# Reshaping a helical minibinder against CheW

The target is CheW from Thioalkalivibrio, a member of a protein family that couples bacterial chemotaxis receptors to their signalling kinase. The sequence used here may be a single domain of it.

Target: MSEETREPSVESVIVQLDTGSILLPRSAFLEVTTRAGAVQTDHEHADIPWLEPTLIWQDVQVPVVNVHRLLYPEHPAEDAQRRFTRLLVMQAITQPDRLPFYALEVRGTPHPVRITPQNIYAVDEADASPWAWKVKASGVTSHLLRLDAIEDRLLELSQPEAV

Starting binder: MNRKEFIKKVKKLLNKLGKKNIALYLFLIEFVFDKFSKNEDPKTILDEIIKIVKEFKKKYEKK

Backbone model:
């Protein structure tokens, strides 16, 4: 049998932020939408600058993460001028019974890229964010999102506050 | 093995891989998404992951 001893590859996407880009596997998001959701001033998490108002998607309230603010808390983006906002509706993997979906707010449409062991490597991890690794992927410097870490944080926020 | 226990074990593995195994991290995340979307048994998935990690390390790590 001629085994398909092929090198592993991951169909992925690179998506622009206000500055830079992120890398994530294509299977991680279900769709791209252009609406963030209700523009409601919800004070429940007003102290979390990267947590945007929830999206109502398929009759479910879906938390929305402003990815640029998550990655660059000390250099906030100029959100007032960005009109290319897209929401990637993500399929959660960690605890889907509690958090089935979440959305990533990004700037632009996902661009497909195929990632192999030969075309990706970490770039200087000294200032690695808890949410991403800086990588060079298919010639592009990007941030590989640590989706499990993001999901863990969202799950912490969705717990009733212990008092 | 339930899904919660599976995810916990996989996360420990991913943390051990660190930044030197970025491709493997990405591959494993995609693999888990694919297998869970097909409702596959967590123990079977874990066994496959262990095999993938061994093969990946043999072929790509320190080569």
């Amino acid at each position: 049998m001629s085994e398909e001893t092929r090198e592993p590859s991951v169909e992925s996407v690179i998506v622009q932020l206000d500055t830079g880009s992120i890398l994530l596997p294509r299977s991680a998001f279900l769709e791209v939408t252009t609406r963030a959701g209700a523009v409601q001033t919800d004070h429940e998490h007003a102290d979390i600058p990267w947590l945007e108002p929830t999206l109502i998607w398929q009759d479910v309230q879906v938390p929305v993460v402003n990815v640029h603010r998550l990655l660059y808390p000390e250099h906030p983006a100029e959100d007032a001028q960005r009109r290319f906002t897209r929401l990637l509706v993500m399929q959660a993997i960690t605890q889907p019974d509690r958090l089935p979906f979440y959305a990533l707010e990004v700037r632009g449409t996902p661009h497909p890229v195929r990632i192999t062991p030969q075309n990706i490597y970490a770039v200087d991890e000294a200032d690695a964010s808890p949410w991403a690794w800086k990588v060079k992927a298919s010639g592009v410097t990007s941030h590989l999102l640590r989706l499990d870490a993001i999901e863990d944080r969202l799950l912490e926020l969705s717990q009733p506050e212990a008092v | 093995m339930n899904r919660k226990e599976f995810i916990k074990k996989v996360k420990k593995l991913l943390n051990k891989l660190g930044k030197k195994n970025i491709a493997l991290y990405l591959f494993l995340i995609e693999f888990v998404f694919d297998k869970f979307s097909k409702n596959e048994d967590p123990k079977t998935i874990l066994d496959e992951i262990i095999k993938i990690v061994k093969e990946f390390k043999k072929k790509y790590e320190k080569k």

The site combines strands, loops and short helical stretches, with a nonpolar patch bordered by prolines, serines and aspartates. The 63-residue binder lays its second helix across this surface, flanked by its first and third. All structures and binding effects here are computed, and none is measured in a laboratory.

Each mutant is compared with the parent, the best design up to that point. Edited residues always belong to the binder.

1. What happens with Lys11 to Glu, Phe27 to Asn and Ile29 to Val? Prediction: the mutant ranks far worse, so the parent stays. No reliable complex emerges. In the parent, helix 1's Lys11 forms a salt bridge with target Asp152 and lies against Asp148, so glutamate would plausibly be repelled. On helix 2, Phe27 covers target Pro8 and Val10, a poor setting for polar asparagine, while Ile29 only grazes target Pro25.

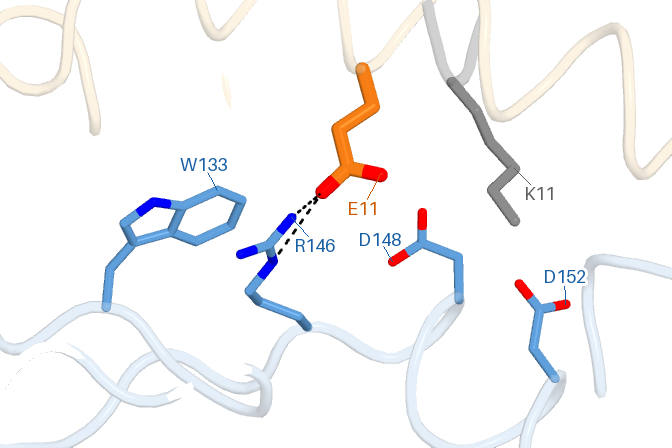
Lys11 to Glu near target Trp133, Arg146, Asp148 and Asp152, with the old side chain gray, the new one orange and target residues blue. In every panel, a dashed line is a polar contact in that particular model; the text goes by what most predictions agree on, which may be fewer bonds.

2. How do Arg3 to Lys, Phe27 to Leu and Phe56 to Gln fare? Prediction: they are expected to reduce affinity sharply and are dropped. The binder's placement becomes uncertain. Arg3 originally rests on target Pro96, and both phenylalanines meet target Pro8. Removing the two rings together may leave that proline poorly covered.

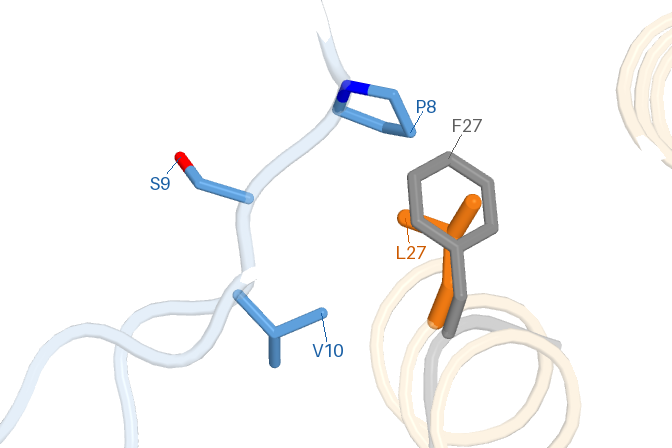
Phe27 to Leu beside target Pro8, Ser9 and Val10.

3. What about Phe27 to Met, Phe56 to His and Tyr60 to Phe? Prediction: the modelled interface deteriorates, and the parent stands. Met27 retains the contacts with target Pro8 and Val10. On helix 3, His56 keeps target Pro117 but loses Pro8, and Phe60, lacking tyrosine's hydroxyl, loses target Glu7. The cost may therefore lie with that helix.

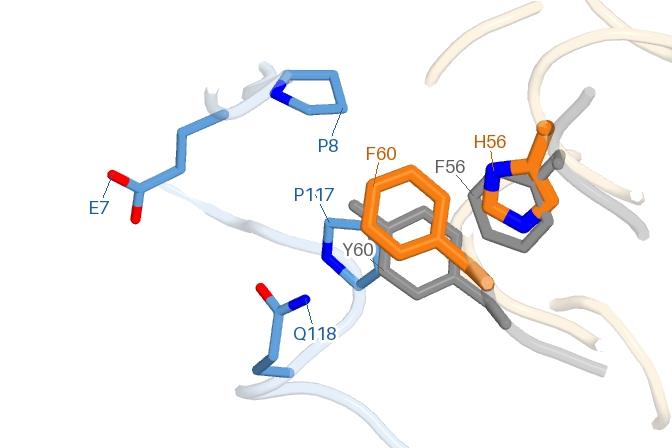
Tyr60 to Phe and Phe56 to His near target Glu7, Pro8, Pro117 and Gln118.

4. What follows from Lys11 to Tyr, Tyr25 to Met and Phe36 to Trp? Prediction: the set is harmful and is left behind. The model cannot settle on a binding arrangement. Tyrosine cannot reproduce Lys11's salt bridge, and methionine lacks both the ring Tyr25 sets against target Trp133 and Leu144 and the hydroxyl it offers to Asp148. Tryptophan also adds bulk where Phe36 meets target Ile93.

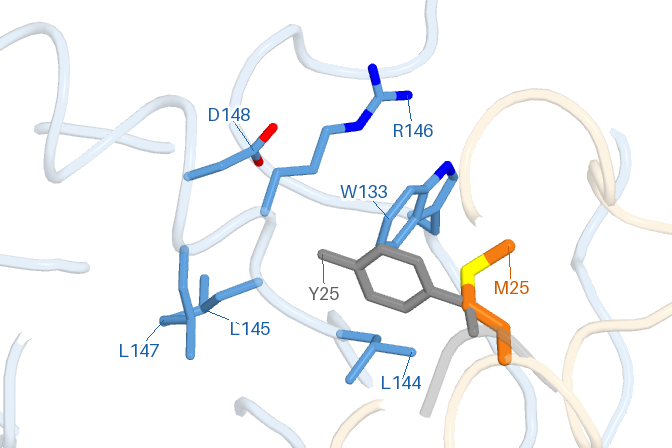
Tyr25 to Met among target Trp133, Leu144, Arg146 and Asp148.

5. What do Ala23 to Ser, Phe27 to Gly and Tyr60 to Asp do? Prediction: the mutant is far inferior by the score and is discarded. It has no dependable docked structure. The original residues together cover target Pro8, Val10 and Pro117, so these smaller or more polar replacements probably strip away nonpolar contact. Glycine may also loosen helix 2.

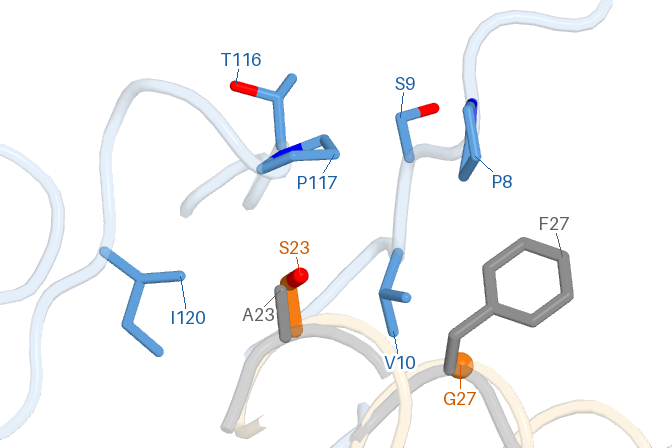
Ala23 to Ser and Phe27 to Gly near target Pro8, Val10 and Pro117.

6. Where do Lys19 to Gly, Phe27 to Met and Phe33 to Ile lead? Prediction: the ranking hardly moves, and the parent is retained. Gly19 only brushes target Ala122, where lysine made firmer contact, and Met27 again covers target Pro8 and Val10. Ile33 keeps target Ser27, Ala28 and Ile93 but gives up Gln91 and Leu147. Binder Glu30 also loses its hydrogen bond to target Ser27. Neither aromatic ring appears essential.

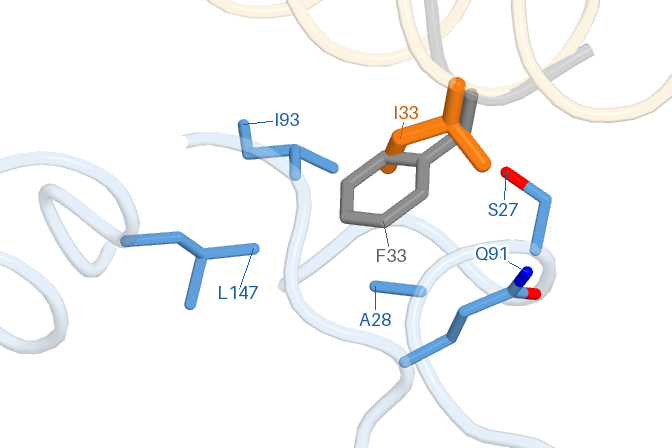
Phe33 to Ile beside target Ser27, Ala28, Gln91, Ile93 and Leu147.

7. How does the binder take Arg3 to Gln, Lys11 to Gly and Tyr25 to Phe? Prediction: the combination is very harmful and is not kept. Its docking is too uncertain to read new contacts. Glycine removes the salt bridge to target Asp152, phenylalanine cannot hydrogen-bond to target Asp148, and glutamine shortens the side chain at target Pro96. Losing both links to the aspartates is a plausible cause.

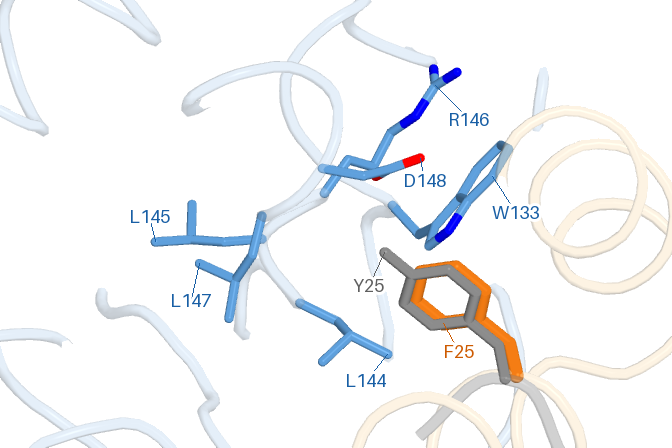
Tyr25 to Phe near target Trp133, Leu144 and Asp148.

8. What comes of Lys19 to Glu, Ala23 to Val and Phe27 to Tyr? Prediction: the mutant ranks worse, leaving the parent in place. Position 19 shifts from target Ala122 to Trp133, while Val23 still meets target Pro117 and Tyr27 still meets Pro8 and Val10. Binder Phe56, however, loses target Pro117. The new side chains may nudge helix 3 aside, though the contacts do not establish this.

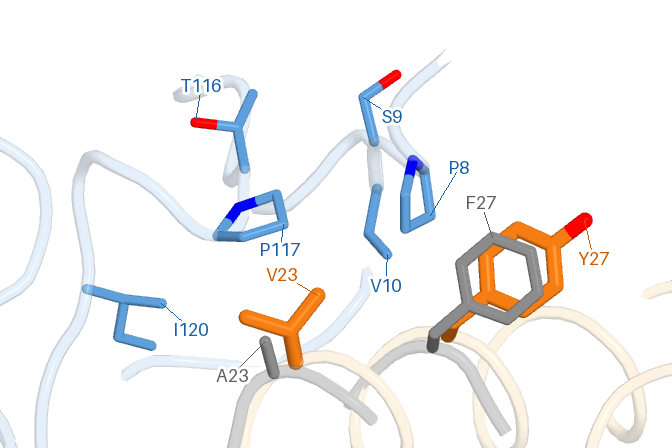
Ala23 to Val and Phe27 to Tyr beside target Pro8, Val10 and Pro117.

9. What happens with Ile7 to Met, Phe27 to Met and Ile29 to Glu? Prediction: the modelled interface improves greatly, and this becomes the parent. Met7, on helix 1, adds target Ile93 to the existing Thr94 contact, and Met27 preserves target Pro8 and Val10. Where Ile29 merely grazed target Pro25, Glu29 lies against Pro25 and Leu147 and hydrogen-bonds to the Leu147 backbone. These gains seem to outweigh the nearby like charge of target Asp148, along with the loss of binder Tyr25's bond to it and binder Phe33's contact with target Gln91. No edit earns sole credit.

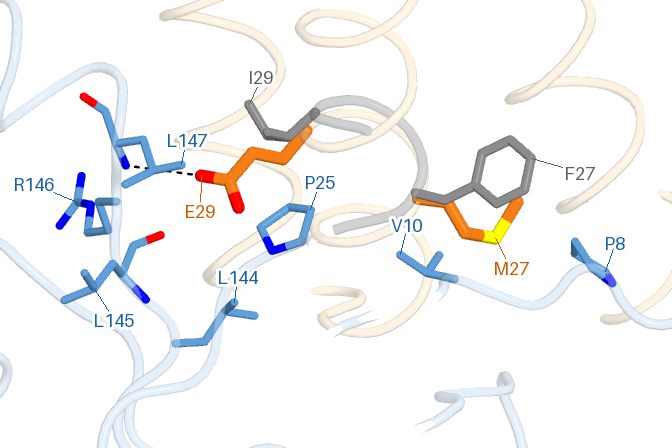
Ile29 to Glu and Phe27 to Met with target Pro8, Val10, Pro25 and Leu147.

10. How about Lys11 to Asn, Phe33 to Trp and Phe56 to Val? Prediction: the set is harmless but offers no clear gain, so it is not adopted. Asn11 replaces the salt bridge to target Asp152 with a hydrogen bond. Trp33 adds hydrogen bonds to target Glu151 and the Gln91 backbone, while Val56 and binder Tyr60 both lose target Pro117. Gains on helix 2 may offset losses on helix 3.

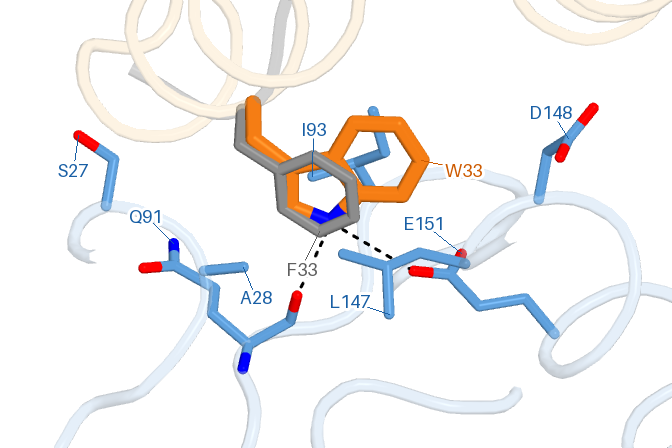
Phe33 to Trp among target Ala28, Gln91, Ile93, Leu147 and Glu151.

11. What do Ile22 to Thr, Glu30 to Arg and Ser37 to Gly bring? Prediction: they are expected to reduce affinity, and the parent holds. Ile22 nestles in a nonpolar patch, and the smaller, more polar threonine loses target Tyr121, Trp133 and Leu144 there, a likely cost. Arg30 keeps target Val10 and Pro25, while the hydrogen bond to target Ser27 passes to binder Asp34. Gly37 gives up a faint touch on target Gln91.

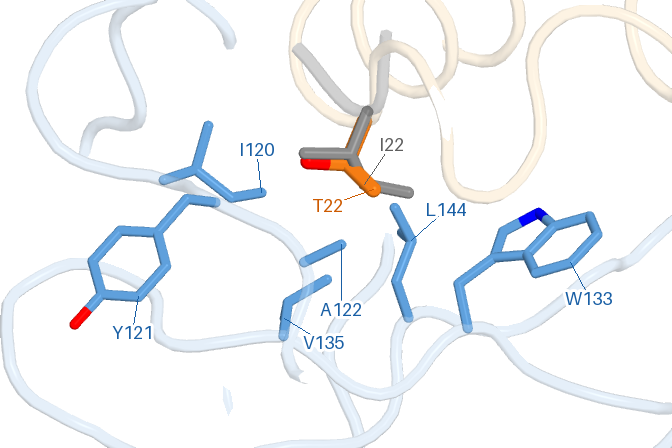
Ile22 to Thr amid target Ile120, Tyr121, Ala122, Trp133, Val135 and Leu144.

12. What is the effect of Lys11 to Arg, Phe33 to Met and Tyr60 to Pro? Prediction: the mutant scores about level with the parent, which stays. Arg11 bridges to target Asp148 as well as Asp152, and Met33 keeps the ring's contacts with target Ala28, Ile93 and Leu147. Pro60 loses target Glu7 and Pro117, perhaps cancelling any benefit from the arginine.

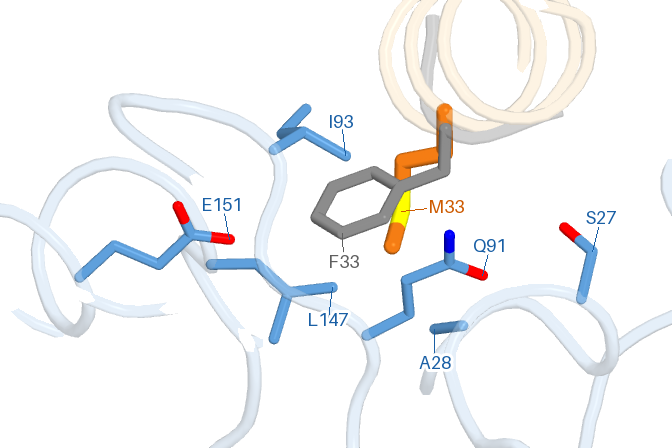
Phe33 to Met near target Ala28, Ile93 and Leu147.

13. How do Tyr25 to Trp, Phe56 to Thr and Lys59 to His perform? Prediction: the modelled interface deteriorates badly, and the edits are dropped. Trp25 still meets target Trp133 and Leu144, but Thr56 leaves target Pro117 and His59 loses lysine's hydrogen bond to the target Arg6 backbone. Binder Arg3 and Asn15 also lose their hydrogen bonds, to the target's Ile93 backbone and Arg146 respectively. Both flanking helices thus seem less well anchored.

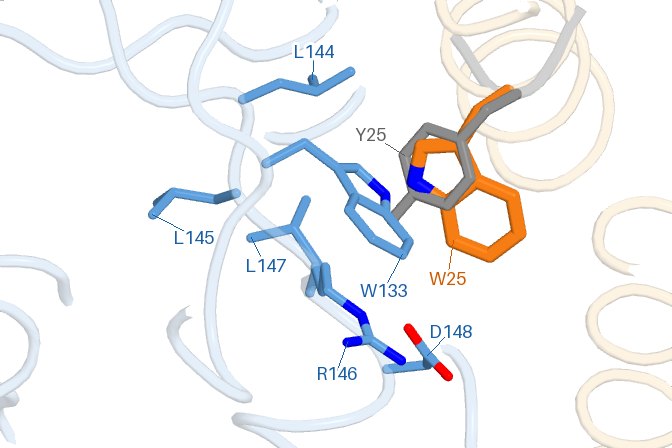
Tyr25 to Trp beside target Trp133, Leu144 and Arg146.

14. What results from Glu30 to Arg, Phe33 to Ile and Lys62 to Gly? Prediction: the mutant is superior by the score and becomes the parent. Arg30 keeps target Val10 and Pro25 and now hydrogen-bonds to the Ser9 backbone, while binder Asp34 takes over the bond to target Ser27. Ile33 trades target Leu147 for Pro25 and Ser27. Position 62, in the binder's tail, has no lasting contact either way. Arg30 and Ile33 each appeared earlier in mutants that did not improve, so context apparently matters.

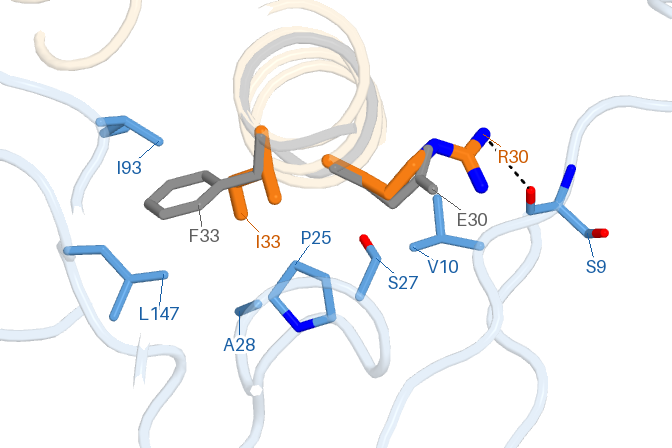
Phe33 to Ile and Glu30 to Arg with target Ser9, Val10, Pro25, Ser27 and Ala28.

15. What about Ala23 to Met, Leu28 to Ile and Phe36 to Leu? Prediction: the set is helpful and is carried forward as the parent. Ala23 reached only target Pro117, whereas the long, flexible Met23 also reaches Ser9, Ile115, Thr116 and Ile120. Position 28 stays out of contact, and Leu36 retains target Ile93, although binder Ile33 loses it. Binder Tyr25 gains target Arg146. Filling the space around position 23 is the likeliest benefit, but is not tested alone.

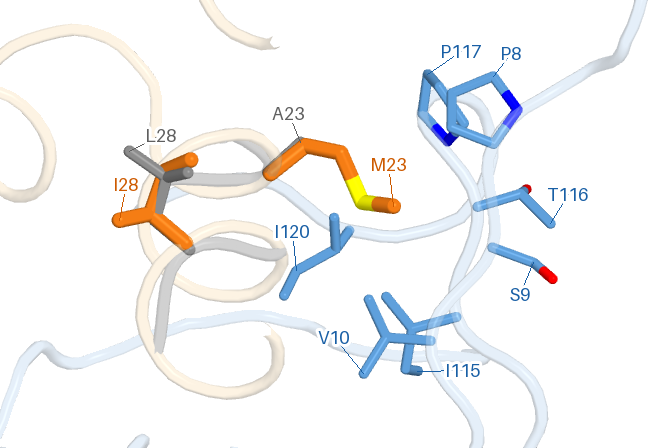
Ala23 to Met and Leu28 to Ile, with target Ser9, Ile115, Thr116, Pro117 and Ile120.

16. Where do Leu26 to Val, Val32 to Phe and Ile33 to Val leave things? Prediction: the mutant ranks worse and is set aside. Shorter Val26 keeps target Val10, Ile115 and Leu144 but misses Pro25, and binder Met23 loses target Ser9. Phe32, like the valine before it, only skims target Ile93, while Val33 adds target Ser27 and Ile93. A looser fit at the centre may outweigh that gain.

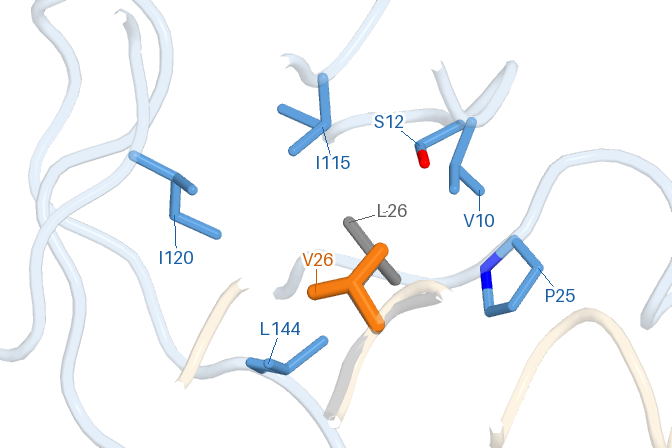
Leu26 to Val among target Val10, Pro25, Ile115 and Leu144.

17. What follows from Arg3 to Leu, Ile22 to Arg and Tyr25 to Trp? Prediction: affinity is expected to fall steeply, so the parent remains. No trustworthy binding geometry is found. Leucine cannot make Arg3's side-chain hydrogen bonds, and the parent's link to the target Ile93 backbone may go with them. Arg22 would push a charge into the nonpolar patch at target Ile120, Val135 and Leu144, probably at a cost, with bulkier Trp25 alongside.

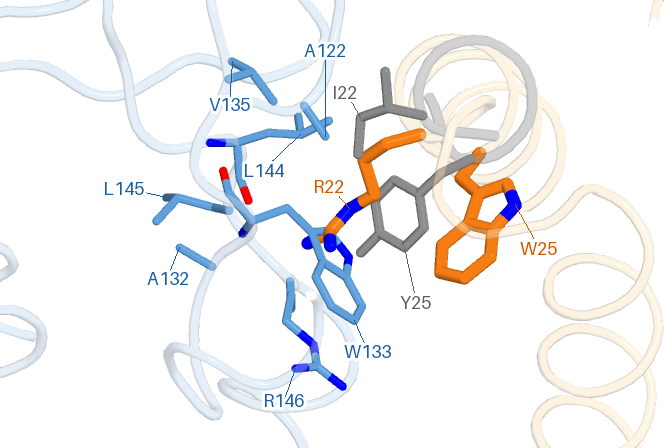
Ile22 to Arg and Tyr25 to Trp, overlaid on the parent's pose, near target Trp133, Val135 and Leu144.

18. How do Asn15 to Ser, Glu29 to Ala and Arg30 to Ser fare? Prediction: the mutant is inferior by the score and is not kept. The shorter side chains give up hydrogen bonds to target Arg146, the Leu147 backbone and the Ser9 backbone, respectively. Ser30 bonds to target Ser27 instead but loses Val10, and binder Arg3 lets go of target Ile93 and Pro96. Removing the like charge near target Asp148 apparently does not compensate.

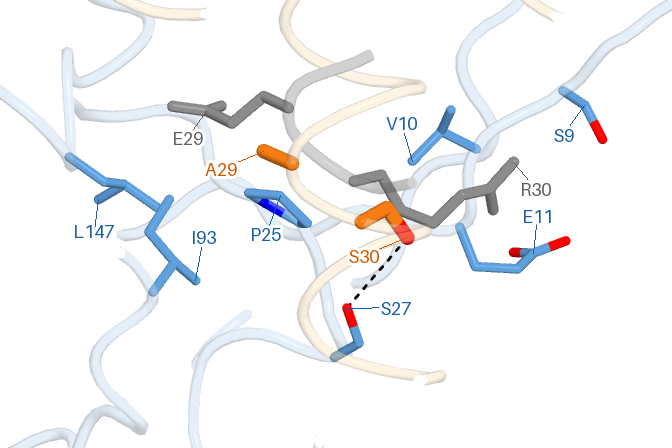
Arg30 to Ser and Glu29 to Ala near target Ser9, Val10, Pro25, Ser27 and Leu147.

The best design overall is mutant 15, which also carries the edits of mutants 9 and 14. It ranks far better than the start, and its predicted interface is confident.

Final binder: MNRKEFMKKVKKLLNKLGKKNIMLYLMIERFVIDKLSKNEDPKTILDEIIKIVKEFKKKYEGK

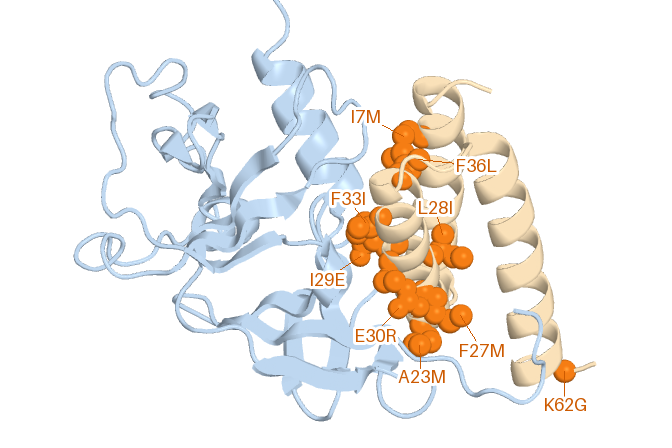
The final complex, with the target pale blue, the binder pale orange and side chains that differ from the start as orange spheres.

What does this CheW want from a binder? Since the edits come in groups, the lessons are inferences. The predictions favor a nonpolar face on helix 2: binder Ile22 and Leu26 against the patch around target Leu144, Tyr25 against target Trp133, and flexible methionines at 23 and 27 towards target Pro117 and Val10. Around that face, they favor long polar side chains that reach the target's backbone, namely binder Arg3, Glu29 and Arg30, supported by Asn15 and Asp34.

Binder position 11 suits a positive charge or hydrogen-bond donor facing target Asp148 and Asp152, and Met7 provides contact with target Thr94. Position 33 accepts several hydrophobic shapes. Binder Phe56 and Tyr60 cover target Pro8 and Pro117, though each can be replaced without net loss in some combinations.

The predictions argue against a polar or charged residue at binder position 22, a shorter one at 26, a very small or polar one at 27, an acid at 11, and trimming 29 and 30 together. Every mutant that replaces binder Arg3 or Tyr25 also ranks lower, so both look worth keeping.